Biochemist: Which surface does this 73-residue minibinder cover on its target, endoribonuclease YbeY from Aromatoleum aromaticum?

Target: MSADTETASSRLALTVQRAIGAENRARSPTSALIRRWALAALRGDAEMTVRLVGEAEGRRLNRDYRGKDYATNVLTFVYDESERLAGDLVLCVPVVAREAAEQGKPLEAHFAHLIVHGMLHLQGFDHEAPDEAEEMETLETRVLATLGYPNPYA

Starting binder: RKKKLSAVEVHNFIDGLIEAGASLEEVAREVLAFGEAEGYDDESLDILRRIAAAARSARDFLALFIKRVRVRN

Predicted starting complex, target first:
Amino acid sequence: MSADTETASSRLALTVQRAIGAENRARSPTSALIRRWALAALRGDAEMTVRLVGEAEGRRLNRDYRGKDYATNVLTFVYDESERLAGDLVLCVPVVAREAAEQGKPLEAHFAHLIVHGMLHLQGFDHEAPDEAEEMETLETRVLATLGYPNPYA
Amino acid sequence: RKKKLSAVEVHNFIDGLIEAGASLEEVAREVLAFGEAEGYDDESLDILRRIAAAARSARDFLALFIKRVRVRN
């Protein structure tokens, strides 16, 4: 019976915001790819925004919420820890691009990994303890494999 | 159609009001108007109303909002 489809299948209400200039927009993933990556990592229903930002906004947000005065690659904002999933993923495009170049990996694959990573955070996964990190990394790798991307931890 | 608030939208809006010198009353009024214009659902608007009731200054409004949001890297 597909009644479990309503509870077992994922429903994602997604908004994509592009607070970036032309250069960063040109190297950013399409909204369709972002949705595909987020859905692959999602087990329930969620309502979220993926916001692509430049270095200045990324730096401000990381400073204000984590006390760190530099732009980082991805921030996951979680609003409701109860049964309803809602949040934002903020990706700093220039940081993501720089990391991909430095690590010698395709930029698309790095975006995919960071979106999947942020989606797992939204769902309550973390990586502060070693056993938590192993569990989260295993899930990331499995999700990325279903999307056709290599193991980001190899 | 009504949506959950976006912490980043709200944060950036409050930050801009504070930089413009807005009073607490102005921040409280303008953030709720912003939320209504963005189509935030009633639960989201109630969060902003509760912060407005507790805040002692415009900067305190932002600080209280930040504390209600969990952020992961």

Structural biologist: It covers part of a sheet and the neighboring helices. The binder's first helix lies against target Y65, F77, Y79 and D88, while its tail pairs with the target strand at T76 and V78. All structures and outcomes here are computed predictions, not measurements.

Biochemist: True or false: the first trial, K3Y, costs the binder some predicted binding.

Structural biologist: True, a great deal. Binder K3 sits in a loop and only grazes target E47. The tyrosine variant has no reliable placement, and that faint contact doesn't explain the loss.

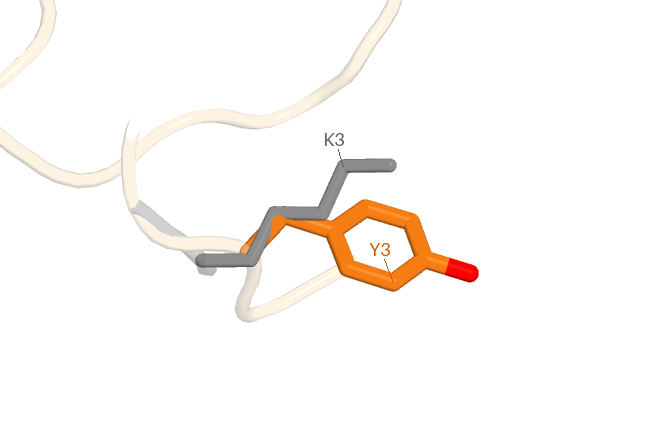
K3Y, with the old binder overlaid on the new pose, the old side chain gray and the new orange; target residues, blue in other close-ups, are too distant to appear. Here and below, any dashes link polar atoms that lie close in one sampled model; the text goes by what most predictions agree on, which may be fewer bonds.

Biochemist: True or false: E9D+V69I+R70K makes a weaker binder in the model.

Structural biologist: True, far weaker. Originally, binder E9 hydrogen-bonds to target Q17, V69 rests against the target's aromatic Y65, F77 and Y79, and R70 pairs with the target's V78 backbone. The variant cannot be placed with confidence, and this trial can't apportion blame.

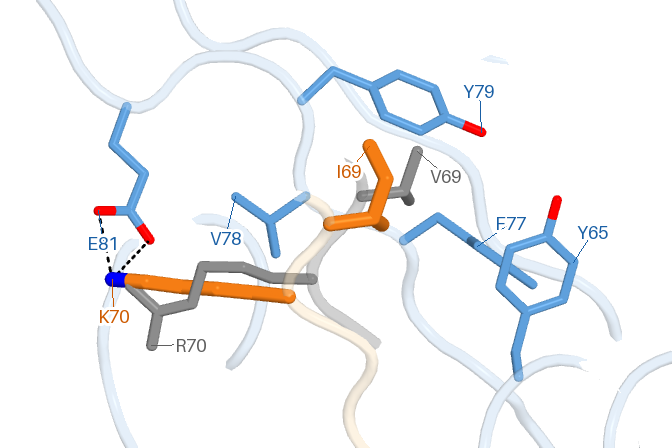
R70K and V69I, with target Y65, F77, V78 and Y79.

Biochemist: Rank K3N+K4Y+R70W against the starting design.

Structural biologist: The start is predicted to bind more strongly. In the binder's opening loop, N3 hydrogen-bonds to target E47, and Y4 trades a backbone bond to E47 for bonds to target T49 and D88. W70 keeps the strand pairing. However, binder A7 and V8 lose their backbone bonds to D88, so the new loop contacts may come at the first helix's expense.

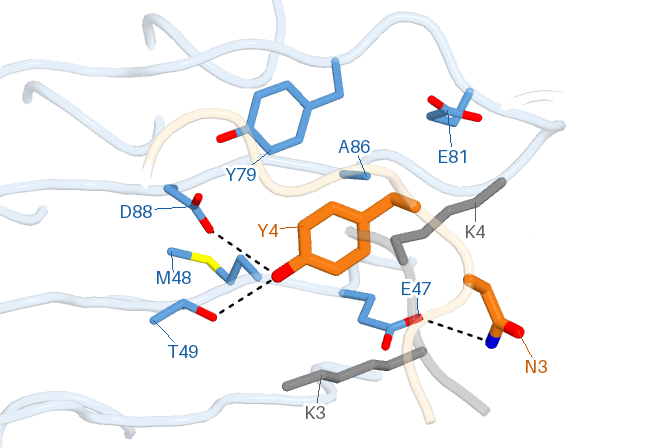
K4Y and K3N, with target E47, T49, Y79 and D88.

Biochemist: Is it correct that V71T outperforms the start?

Structural biologist: No, it is predicted to underperform badly. Binder V71, on the tail strand, nestles among target Y65, R66, L75 and F77. Threonine is similar in size, so burying its polar hydroxyl is a plausible penalty, though there is no trustworthy pose to inspect.

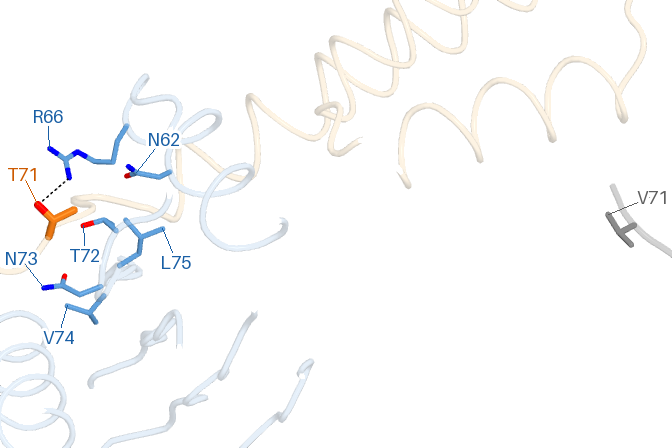
V71T, with the old binder overlaid on the new pose, near target R66, V74 and L75.

Biochemist: Say we introduce A7P+L62K+R70K. Gain, loss or no real change?

Structural biologist: A predicted gain, making this the best design so far. Binder P7 stays against target F77 and Y79 despite losing alanine's backbone hydrogen bonds; proline may steady the start of the helix. In the binder's fourth helix, L62 has no steady partner, whereas K62 forms a salt bridge with target D64. K70 preserves the strand pairing. No single mutation can take the credit.

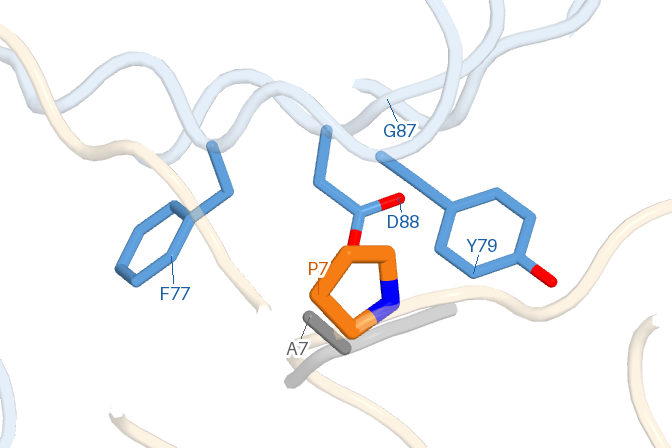
A7P, with target F77, Y79, G87 and D88.

Biochemist: Is R72S likely to reinforce that design's interaction?

Structural biologist: No, predicted binding stays about the same. Serine gives up the salt bridge to target D126 and a hydrogen bond to target H121, but still touches H121 and pairs with target T76. The backbone seems to matter most at this strand position.

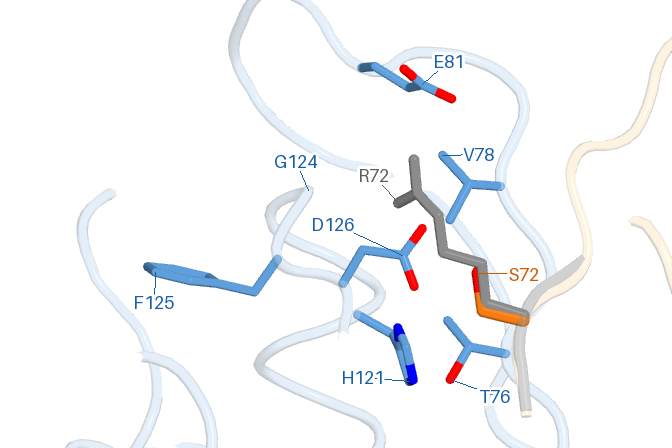
R72S, with target T76, H121 and D126.

Biochemist: True or false: K70L sacrifices some predicted binding.

Structural biologist: False, the model retains it. Leucine keeps the backbone bond to target V78 and adds nonpolar contact there, while binder P7 loses contact with target Y79. With no net benefit, K70 stays.

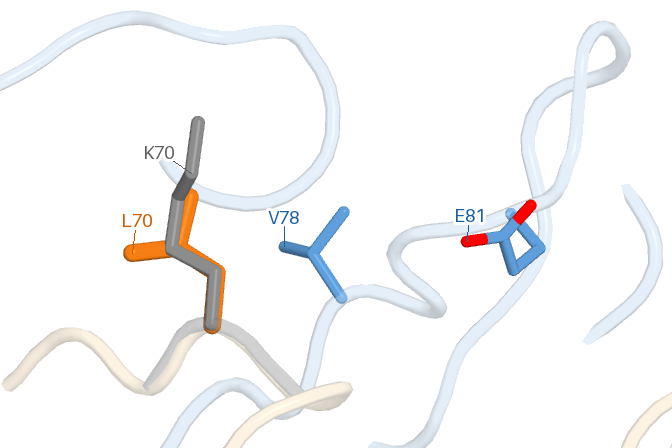
K70L, with target V78 and E81.

Biochemist: True or false: F65L+V71Y+N73Q weakens modelled binding.

Structural biologist: True, and greatly. Binder F65 only brushes target Y65, and L65 has no steady contact. Binder Y71 bonds to the target's Y65 backbone but loses valine's contact with target L75. Terminal Q73 gains a hydrogen bond to target R66 and drops one to V74. Binder H11 also loses its bond to target Y65. Tyrosine may be too bulky at 71, though this trial doesn't isolate it.

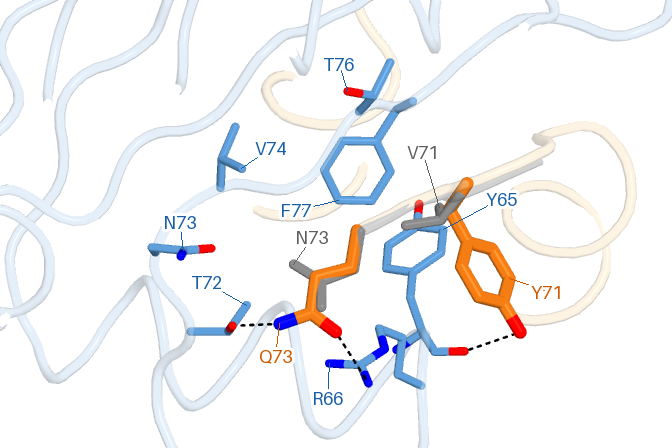
N73Q and V71Y, with target Y65, R66, T72 and F77.

Biochemist: How does K70Y rank against the best design so far?

Structural biologist: They look equivalent in the prediction. The ring adds contact with target D80 to little apparent effect, and the backbone still pairs with target V78.

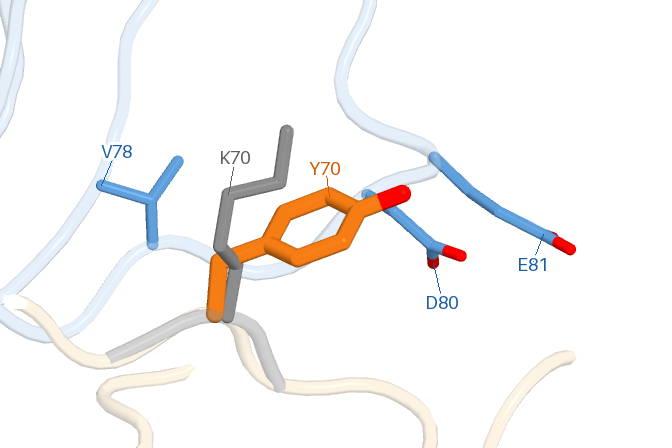
K70Y, with target V78, D80 and E81.

Biochemist: Would you say K70R outperforms the best design so far?

Structural biologist: No, it is predicted to be on par. Arginine keeps the pairing and adds a salt bridge to target D80. Lysine stays, but this reversal suggests that the earlier gain comes from A7P, L62K or both.

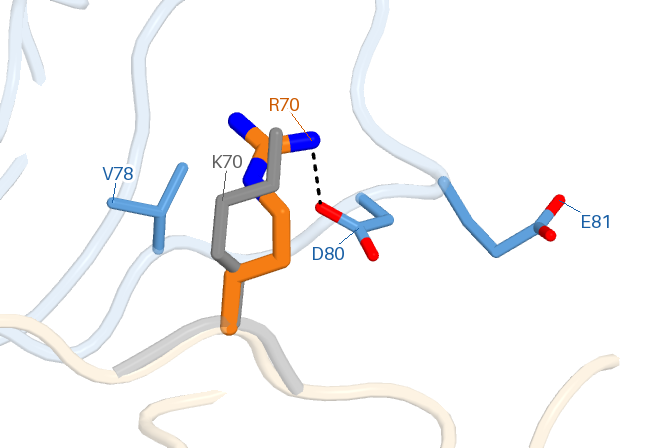
K70R, with target V78, D80 and E81.

Biochemist: Suppose we make S23G. Gain, loss or neither?

Structural biologist: No real change is predicted. Neither serine nor glycine in this binder loop makes lasting contact with the target.

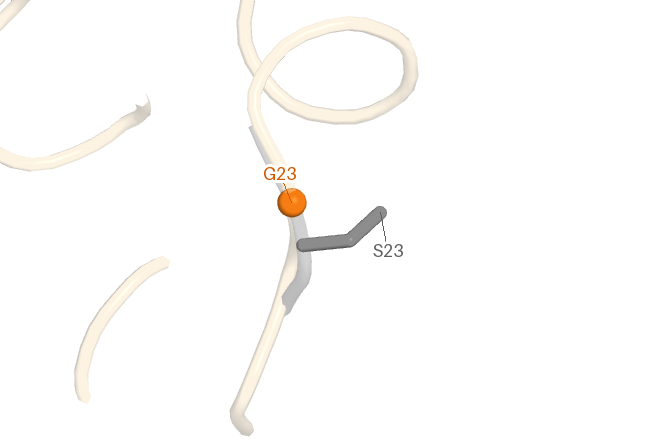
S23G, with no target residue near enough to draw.

Biochemist: Is N73V likely to strengthen the interaction?

Structural biologist: No, it is expected to leave it as is. Valine loses the hydrogen bonds to target T72 and V74, but still leans on target R66, and its backbone still bonds to target H117 and H121. Asparagine's amide appears dispensable.

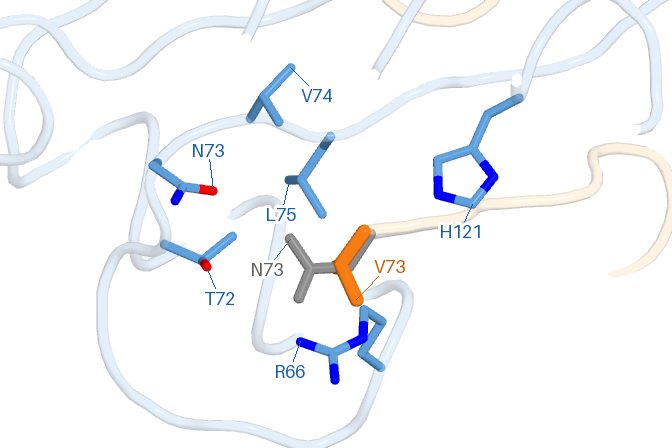
N73V, with target R66, T72, V74 and H121.

Biochemist: True or false: V69I alone costs predicted binding.

Structural biologist: False, it gains in the model and becomes the best design so far. In the current design, V69, in the loop before the binder's strand, touches target Y65 and F77. Isoleucine also reaches Y79, so its extra carbon probably fills this aromatic patch better. With V69I and R70K both tolerated, suspicion for the second trial falls on E9D, whose shorter side chain might miss target Q17, though the backgrounds differ.

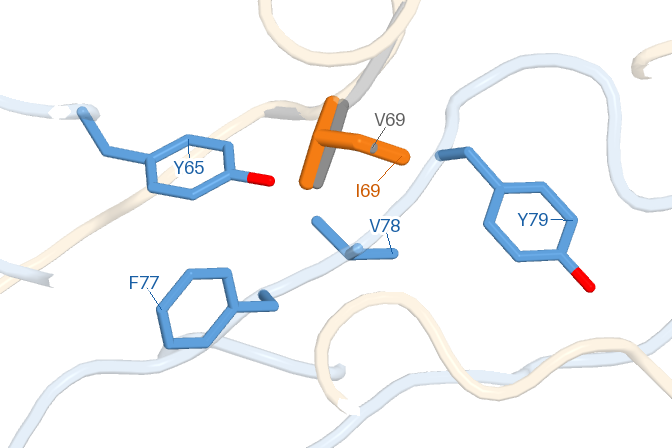
V69I, with target Y65, F77, V78 and Y79.

Biochemist: True or false: adding L5M makes a weaker predicted binder.

Structural biologist: False, it is modelled as slightly stronger and is carried forward. Both residues lie against target Y79, but M5 adds a backbone hydrogen bond to it. The flexible methionine may let the binder's opening loop settle closer.

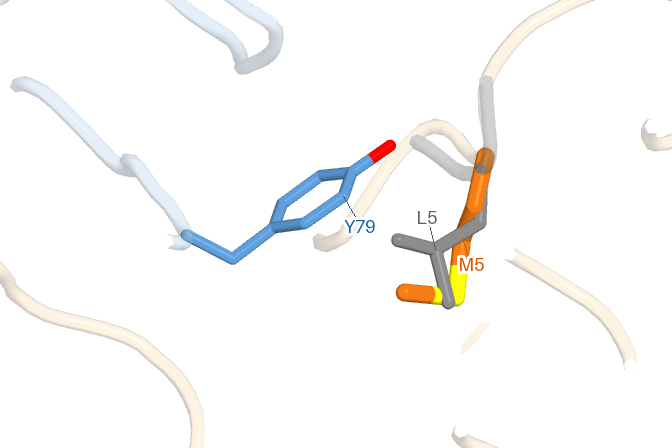
L5M, with target Y79.

Biochemist: Which ranks higher, I66V+R68M+N73T or the best design so far?

Structural biologist: Neither, their predicted binding is similar. In the binder's fourth helix, V66 keeps the contact with target Y65, and M68, like arginine, only skims the target. T73 retains the bonds to target V74, H117 and H121, though not T72 or N73. Binder R72 loses its salt bridge to target D126, which again seems expendable.

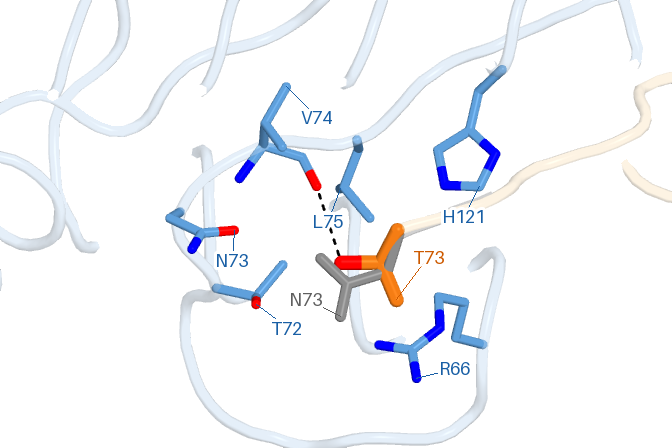
N73T, with target R66, T72, V74 and H121.

Biochemist: Which design is best overall?

Structural biologist: The one carrying L5M+A7P+L62K+V69I+R70K. It ranks far above the start, with a confidently predicted interface.

Its sequence is: RKKKMSPVEVHNFIDGLIEAGASLEEVAREVLAFGEAEGYDDESLDILRRIAAAARSARDFKALFIKRIKVRN

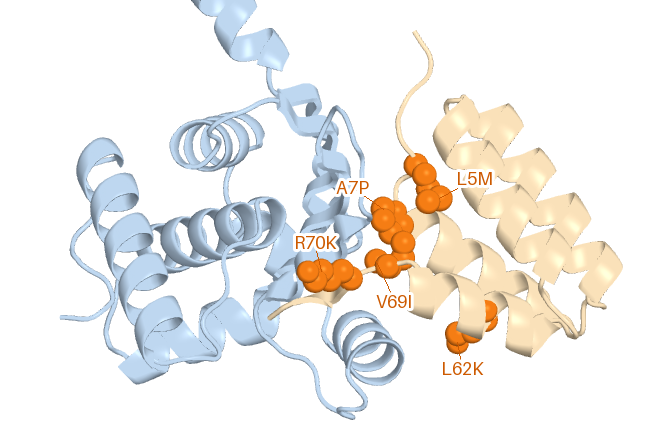
The final complex, with the target pale blue, the binder pale orange and side chains that differ from the start as orange spheres.

Biochemist: So what does this target want from a binder?

Structural biologist: The predictions favor well-fitted nonpolar side chains around target Y65, F77 and Y79: isoleucine at binder position 69, valine at 71 and, slightly, methionine at 5. They also favor proline at 7 together with a lysine at 62 facing target D64, although the two are never separated. The best design keeps hydrogen bonds from binder S6 and V8 to target D88, E9 to target Q17, and H11 to target D64 and Y65.

Binder positions 70, 72 and 73 seem to work mainly through their backbones and accept varied side chains, and extra salt bridges to target D80 or E81 bring no evident gain. The predictions argue against a polar residue at binder position 71 and tyrosine at 3. Less certainly, they also disfavor bulk at 71, shortening E9, and loop changes that disturb the first helix's bonds to target D88.